# Designing an Antibody Against an Acidic Phosphopantetheine-Binding Protein

The most distinctive residue on this surface is a serine. In proteins of this family, a conserved serine carries the phosphopantetheine arm, and here it sits at the start of a helix, surrounded by acidic side chains. The target is a phosphopantetheine-binding protein from Halobacteria, and the sequence shown may be one domain of a larger protein. The binder is an antibody Fv, made of a heavy chain (VH) and a light chain (VL).

All structures and rankings here are computational predictions; no assay has measured binding.

Target sequence: MSTTTESTVDEIVAERLGLAESAFDDETRFEEDVDAESLDLVELAEAVEATVGVHVPDEDLADLETVGEFKAYVAERA

Starting design: VH: EVQLVESGGGLVQPGGSLRLSCAASGFTVYLYAIHWVRQSPGKGLEWVARIDALLRRIRYADSVKGRFTISADTSKNTAYLQMNSLRAEDTAIYYCSRMTRRPYRSESYWGQGTLVTVSS VL: DIQMTQSPILLSASVGDRVTITCRASQDISSRLAWYQQRTNGSPRLLIYSASNLGSGVPSRFSGSRSGTDFTLTISSLQPEDIADYYCQQYYSFPYTFGAGTKVEIK

In silico complex, binder last:
């Protein structure tokens, strides 16, 4: 079940990681499936904060392994 | 001006230990993965280890697992390779590198290398 | 582990020659292949990333291409400063692996 916030996060993930939205889903793992590294995730979190107003601290970001976990984190605090 | 400077190489006997340092400038080791790669006449270039400090992710080549430990000290902007139980086949020039796995980045940075010689 | 088979081991050519170095991956690696140049007593320098994209500051006489699991580095007109060793590297999966290298010299 998607929200406007989750749709916005999907768009940001696609843009920042250079992926079509059809190329990932909530079970997609940042490192293993799409080669994201620390800088990629920090830039993603910064883009989300700028757009949605939710801050994602580094220690929480490190524990968010999938796109779905990241979206849920953001949606819960939006 | 990204720079990486390795140090700590030297001559050591088999079974000995060395700690290599990779001092970084122009970027933070917190945000960029640091790799160690070694080069020897017999084996050429061989990837050894990687650390991603923010994500707390570490990987090793099978040939060094259990003997080598990679770490980073973000306050000193320095990565380390602790090498224990050294063997003759570990003799090589050791480079640290900021590589990118992403297909959209056109830059890769390497230090000058530090020589490790394991010999009786 | 993904093996990278590089050829030739030694390449002798004249200034101005077109030279080609090849690298074959033991499995699909997509386009996640880099080419490095290493001059005597130097560190590796990125030439090509993503199989065909020119690295920053690299002269346009260098190019790369991919056909399936076969990859090529081409120097369109060999220059004296191109005397070096050349390596391919896959960065598709860990452990990252390199070709054995090609020594390029001027005859």
């Amino acid at each position: 079940m998607s929200t406007t916030t989750e749709s916005t996060v999907d768009e940001i993930v696609a843009e920042r990681l250079g992926l079509a939205e059809s190329a990932f889903d909530d079970e997609t793992r940042f490192e293993e499936d799409v080669d994201a590294e620390s800088l990629d995730l920090v830039e993603l979190a910064e883009a989300v904060e700028a757009t949605v107003g939710v801050h994602v601290p580094d220690e929480d970001l490190a524990d968010l392994e999938t796109v779905g976990e990241f979206k849920a984190y953001v949606a819960e605090r939006a | 001006e990204v720079q990486l400077v390795e140090s700590g190489g030297g001559l050591v006997q088999p079974g000995g230990s060395l700690r290599l340092s990779c001092a970084a400038s122009g970027f933070t080791v917190y945000l960029y993965a640091i790799h160690w790669v070694r080069q020897s006449p017999g084996k050429g270039l061989e990837w050894v280890a990687r650390i991603d400090a923010l994500l707390r992710r570490i990987r090793y080549a099978d040939s060094v697992k259990g003997r080598f430990t990679i770490s980073a000290d973000t306050s000193k902007n320095t990565a380390y390779l602790q090498m224990n139980s050294l063997r003759a086949e570990d003799t090589a020039i050791y480079y640290c590198s900021r590589m990118t796995r992403r297909p959209y980045r056109s830059e890769s940075y390497w230090g000058q290398g530090t020589l490790v010689t394991v010999s009786s | 582990d993904i093996q990278m088979t590089q050829s030739p081991i030694l390449l002798s050519a004249s200034v101005g020659d077109r030279v080609t170095i090849t690298c074959r991956a033991s499995q699909d690696i997509s386009s996640r292949l880099a080419w490095y140049q290493q001059r005597t007593n130097g560190s590796p320098r990125l030439l090509i990333y993503s199989a065909s994209n020119l690295g920053s500051g690299v002269p346009s006489r260098f190019s790369g291409s991919r056909s399936g699991t076969d990859f090529t580095l081409t120097i369109s007109s060999l220059q004296p400063e191109d005397i070096a060793d050349y390596y391919c590297q896959q960065y598709y999966s860990f452990p990252y692996t390199f070709g054995a290298g090609t020594k390029v010299e001027i005859k």

Residues are numbered sequentially along each chain shown, not by an antibody scheme.

The serine is the target's S38. Around it lie the acids E31, E32, D35, E37, D40, D58 and D63, with the greasy residues L39, L41, V42 and A62 between them. In the starting model, VH does most of the work. In CDR-H2, D52 hydrogen-bonds to S38, L54 and L55 pack around it, and R50, R56, R57 and R59 form salt bridges with nearby acids. In CDR-H1, Y30 reaches D58 and Y32 packs on L39. In CDR-H3, R101 and R102 pair with D35 and D40. VL adds R32, which pairs with D35.

Each design below is compared with the current lead, which at first is the starting design.

## VH R105K

The R105K design ranks about level with the starting design, which stays the lead. Position 105 is in CDR-H3. The arginine only grazes the target's L39, and the lysine does little more, brushing L39 and D40. Both side chains are positively charged, so a near-tie is plausible where neither is firmly engaged.

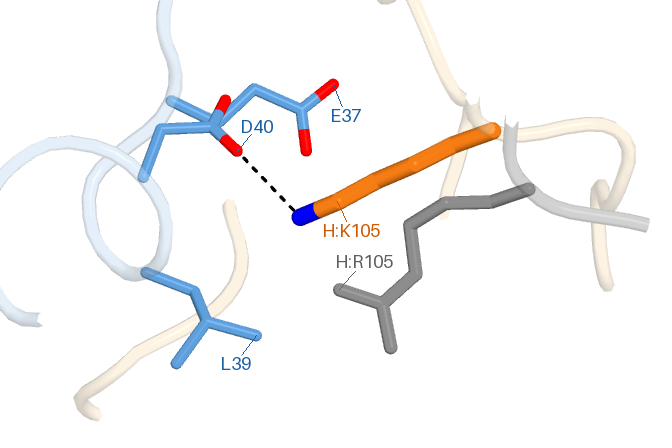
Close-up of VH R105K, with the old side chain in gray, the new one in orange and the target's E37, L39 and D40 in blue. Here and below, any dashes link polar atoms that lie close in one sampled model; the text counts only contacts that most of the models share.

## VH Y104F

With Y104F, also in CDR-H3, the design ranks higher than the starting design and becomes the current lead. Y104 hydrogen-bonds to the backbone of the target's G18. Phenylalanine keeps the aromatic ring but has no hydroxyl, so that bond goes and F104 holds no consistent contact of its own. Elsewhere, VH D52 now packs on S38 and VH R59 pairs with E32, while VL R32 trades its salt bridge with D35 for a hydrogen bond to the backbone of D33. The hydroxyl is apparently dispensable, but the contacts do not settle why the ranking improves.

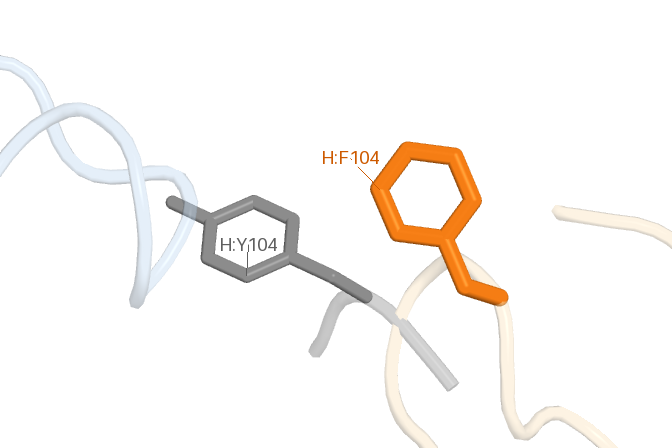
Close-up of VH Y104F, with the old binder laid onto the new pose and no target residue close enough to be drawn.

## VH R57K + VL Y91R

This design joins R57K in CDR-H2 to Y91R in CDR-L3. Its predicted affinity is higher, and it takes over as the current lead. In the previous lead, VH R57 packs on the target's E31 and hydrogen-bonds to the backbone of A62. K57 still packs on E31 and adds a salt bridge with E32. In VL, Y91 packs on D35, whereas R91 makes no lasting contact. VL R32 returns to its salt bridge with D35, and VH R101 now packs on D35 too, though VH R59 lets go of E32. Lysine's positive charge suits this acidic patch, but the mutations arrive together, so neither can claim the gain.

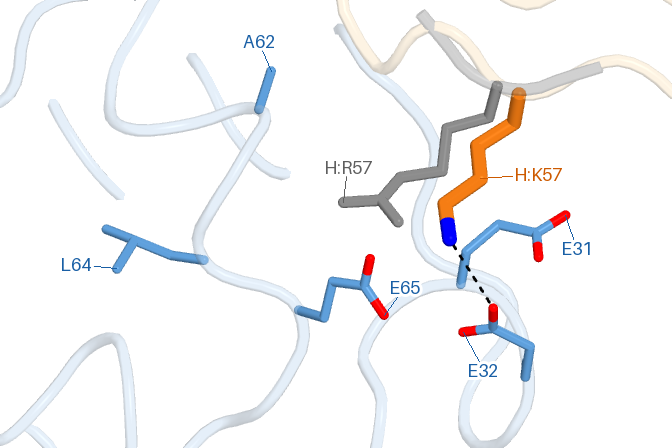
Close-up of VH R57K, with the target's E31, E32, A62, L64 and E65 drawn.

## VH R102Y

Computed binding barely moves with R102Y, and the current lead stays in place. In the lead, R102 is busy: it pairs with the target's D40 and hydrogen-bonds to the backbones of L17 and V34. Y102 keeps none of this. The neighbors rearrange, with VH R59 regaining a salt bridge with E32 and VH R101 reaching the backbone of V34, while VH T100 loses its hydrogen bond to E37 and R101 its salt bridge with D35. Losing a charged contact would normally be expected to cost something, so the new contacts nearby may be compensating.

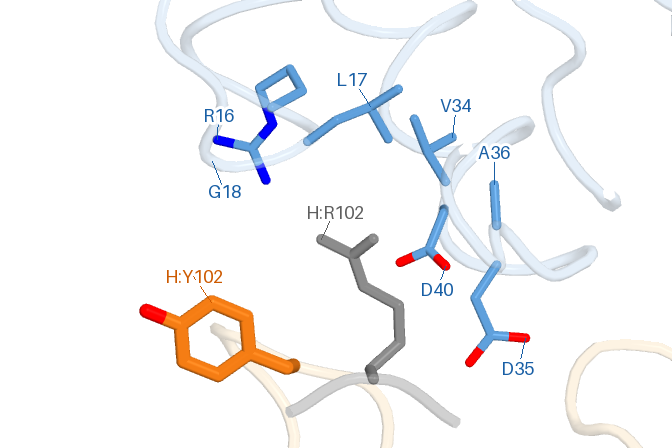
Close-up of VH R102Y, with the target's R16, L17, G18, V34, D35, A36 and D40 drawn.

## VH Y30I + VH R59K

Combining Y30I in CDR-H1 with R59K in CDR-H2 gives a design that ranks lower, so the lead is unchanged. Y30 packs on the target's D58 and hydrogen-bonds to it; I30 merely grazes S38. R59 holds a salt bridge with E31, and K59, though still positive, finds no stable partner. Isoleucine cannot offer a side-chain hydrogen bond to an acid, which may explain part of the drop, but this pair does not show how the loss divides.

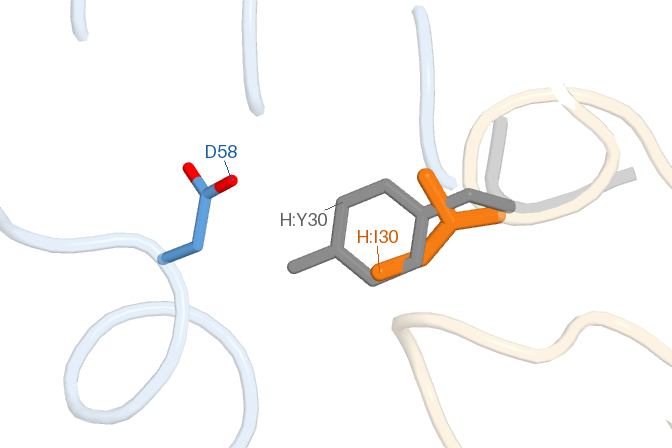
Close-up of VH Y30I, with the target's D58 drawn.

## VH I58P + VL S31N

Here I58P in CDR-H2 is paired with S31N in CDR-L1, and predicted affinity falls sharply. The lead stays. Neither original residue has a lasting contact with the target, and neither do their replacements. The changes are indirect: VH L54 now packs on A62, while VH L55 shifts from S38 to E31. The contacts do not account for so large a fall, and the design cannot say which mutation is responsible.

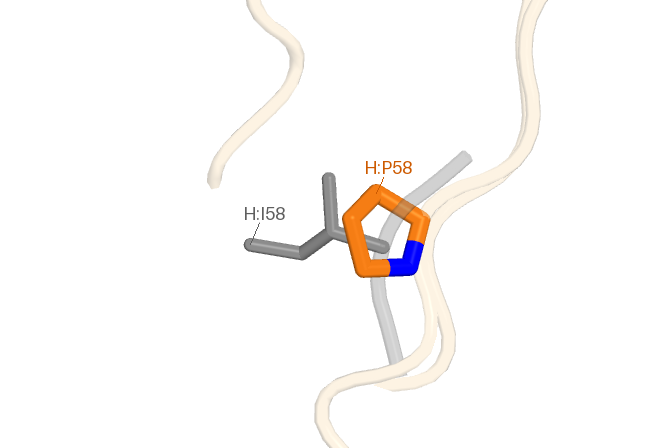
Close-up of VH I58P, with no target residue close enough to be drawn.

## VH Y32S

The Y32S design ranks far lower than the current lead, which is kept. Y32, in CDR-H1, packs its aromatic ring on the target's L39. Serine is small and polar, and S32 makes no sustained contact. VH R102 does start packing on L17, but that evidently does not make up the difference. The likely reason is the loss of a broad, partly greasy surface against a leucine.

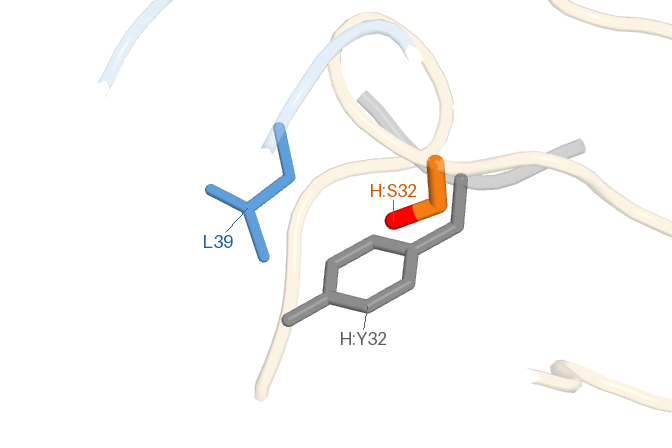
Close-up of VH Y32S, with the target's L39 drawn.

## VH T100I

For T100I, in CDR-H3, computed binding goes down steeply, and the lead does not change. T100 hydrogen-bonds to the target's E37, something isoleucine's purely greasy side chain cannot do. The backbone hydrogen bond from VH R101 to E37 also disappears, as does the salt bridge between VH R105 and D40, while VH K57 gains one with E31. Placing a nonpolar side chain beside an acid probably hurts. The missing hydrogen bond may not be the whole story, since the R102Y design loses it too at little cost.

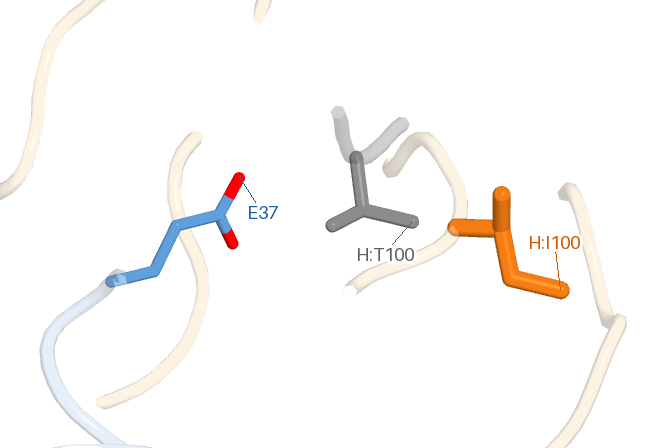
Close-up of VH T100I, with the target's E37 drawn.

## VH Y30N

A second look at position 30, Y30N, yields a design that ranks far below the current lead, so nothing carries forward. Tyrosine's packing and hydrogen bond with the target's D58 are both lost, and N30 only skims S38. Asparagine is polar, so polarity alone does not seem to be enough; its smaller size probably leaves it short of D58.

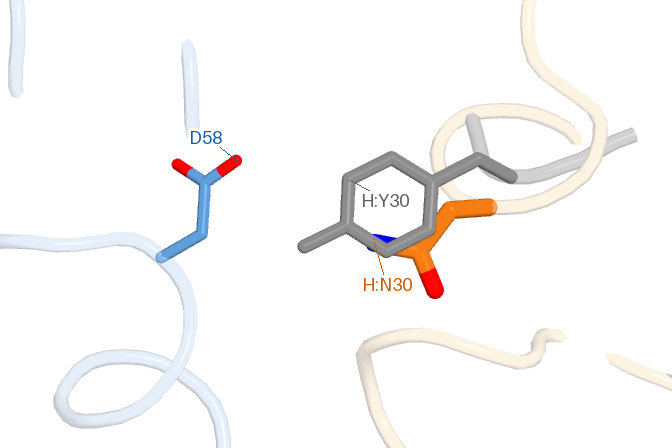
Close-up of VH Y30N, with the target's D58 drawn.

## VH L55H

L55H, in CDR-H2, leaves the ranking about where it was, and the lead keeps L55. That leucine packs on the target's E37, S38 and L41, and its backbone hydrogen-bonds to S38. H55 keeps the backbone bond and still packs on S38 and L41, but exchanges E37 for E31. Nearby, VH D52 packs on E37 and VH R105 forms a salt bridge with it. Much of the local contact survives, which fits the near-tie.

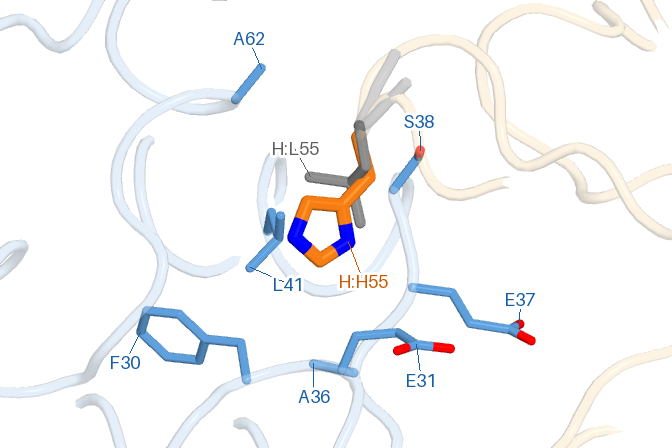
Close-up of VH L55H, with the target's F30, E31, A36, E37, S38, L41 and A62 drawn.

## VH L55I

At the same position, the L55I design ranks higher and becomes the current lead. I55 packs on the target's E31, E37 and S38 and keeps the backbone hydrogen bond to S38, though it gives up L41. VH L31 also stops packing on V42. Leucine and isoleucine are equally greasy and equal in size, differing only in where they branch, so shape is the likeliest cause. The contact changes are too mixed to prove it.

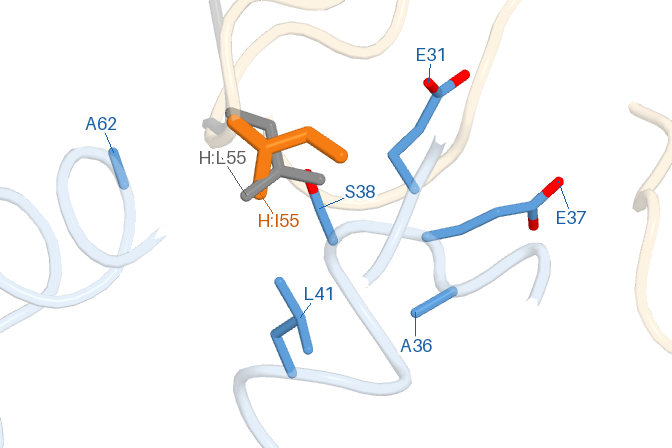
Close-up of VH L55I, with the target's E31, A36, E37, S38, L41 and A62 drawn.

## VH Y30R

Y30R draws about even with the current lead, which remains in place. Where tyrosine packs on the target's D58 and hydrogen-bonds to it, arginine packs on it and forms a salt bridge. Both side chains are large enough to reach this acid and can pair with it, a plausible reason for the similar ranking.

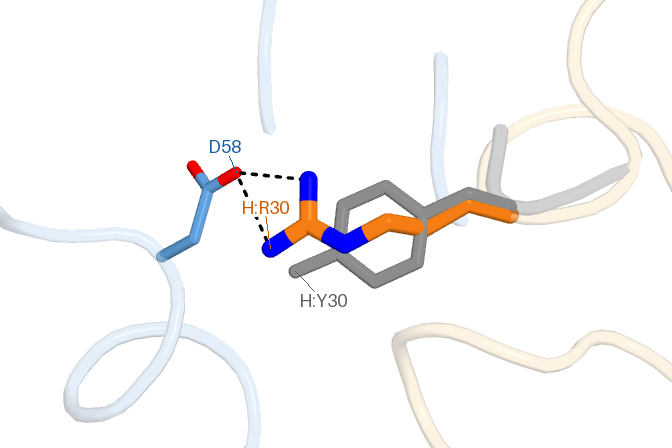
Close-up of VH Y30R, with the target's D58 drawn.

## VH D52N + VH I55L

This design changes D52N and I55L together, both in CDR-H2. It ranks far lower, and the lead holds. D52 hydrogen-bonds to the target's S38, through both its side chain and its backbone, and packs on it. N52 loses all of that and packs on E37 instead. L55 resumes its earlier contacts with E37, S38 and L41. Since L55 already served in a former lead, D52N is the likelier source of most of the drop, perhaps because asparagine lacks aspartate's negative charge.

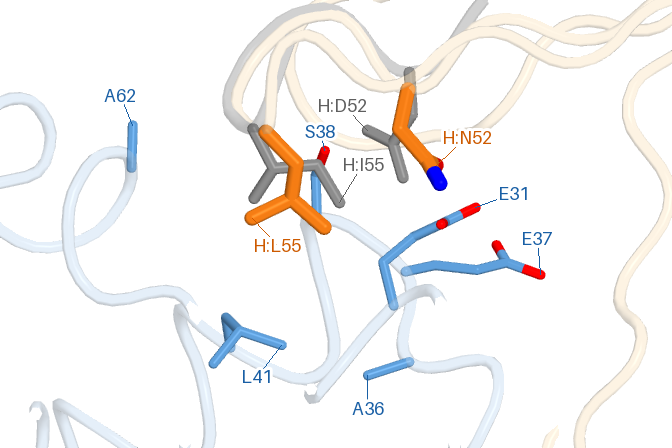
Close-up of VH I55L and D52N, with the target's E31, A36, E37, S38, L41 and A62 drawn.

## VH I55K

I55K sends predicted affinity down by a wide margin, and I55 is retained. The isoleucine's packing on the target's E31, E37 and S38 goes, along with its backbone hydrogen bond to S38; K55 packs only on L41. VH D52 also loses its packing on S38 and its hydrogen bond to that residue's backbone. VH K57 gains a salt bridge with E31, without rescuing the ranking. A long, charged side chain seems a poor fit here, even with acids close by.

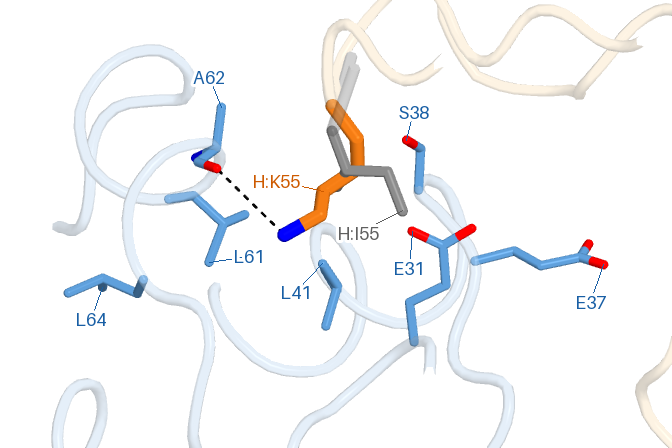
Close-up of VH I55K, with the target's E31, E37, S38, L41, L61, A62 and L64 drawn.

## VH L54I

The L54I design ranks far lower than the current lead, which therefore stands. L54, in CDR-H2, packs on the target's S38 and D58. I54 still packs on S38 and adds a backbone hydrogen bond to it, but no longer touches D58. VH K57 drops its salt bridge with E65, and VH D52 comes close to E37, which carries the same charge. Size and greasiness are unchanged, so side-chain shape may again matter.

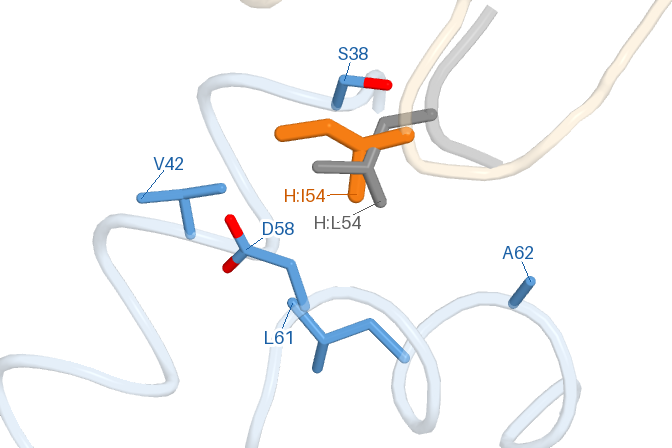
Close-up of VH L54I, with the target's S38, V42, D58, L61 and A62 drawn.

## The final design

The best design overall is the one that arose at L55I. It carries Y104F, R57K and L55I in VH and Y91R in VL, and ranks far higher than the starting design.

Final design: VH: EVQLVESGGGLVQPGGSLRLSCAASGFTVYLYAIHWVRQSPGKGLEWVARIDALIRKIRYADSVKGRFTISADTSKNTAYLQMNSLRAEDTAIYYCSRMTRRPFRSESYWGQGTLVTVSS VL: DIQMTQSPILLSASVGDRVTITCRASQDISSRLAWYQQRTNGSPRLLIYSASNLGSGVPSRFSGSRSGTDFTLTISSLQPEDIADYYCQQRYSFPYTFGAGTKVEIK

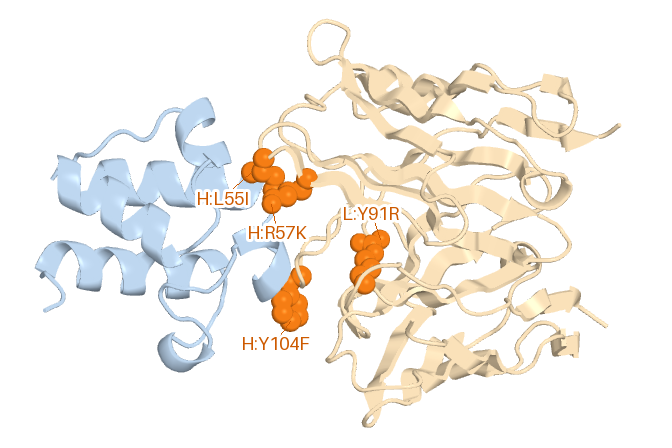
The whole final complex, with the target in pale blue, the binder in pale orange and the side chains that differ from the start shown as orange spheres.

## What this target wants from a binder

The predictions favor a VH-led interface centered on the target's S38. Position 52 appears to want aspartate, which hydrogen-bonds to that serine, though its test came alongside another mutation. Beside it, position 54 favors leucine and position 55 isoleucine. Leucine and histidine are tolerated at 55, but lysine is strongly disfavored.

In CDR-H1, position 30 needs a large side chain that can pair with D58: tyrosine and arginine rank alike, while asparagine falls far behind and isoleucine does poorly in a paired test. Position 32 favors tyrosine's aromatic surface against L39, not a small serine.

Positive charge suits the surrounding acids. R50, R56, K57 and R59 serve them from CDR-H2, R101 and R105 from CDR-H3, and R32 from VL. The support is uneven: K57 improved the ranking only together with VL R91, R59 was tested only in a pair, and R50, R56, R101 and VL R32 were never varied. R102 makes many contacts, yet tyrosine there ranks about the same.

Elsewhere in CDR-H3, the predictions favor threonine over isoleucine at 100, beside E37, and phenylalanine over tyrosine at 104. The pairing of VH I58P with VL S31N is best avoided, although which half does the harm is unknown. The broader lesson is that charge helps where it meets an acid, but the positions around S38 also depend on side-chain shape.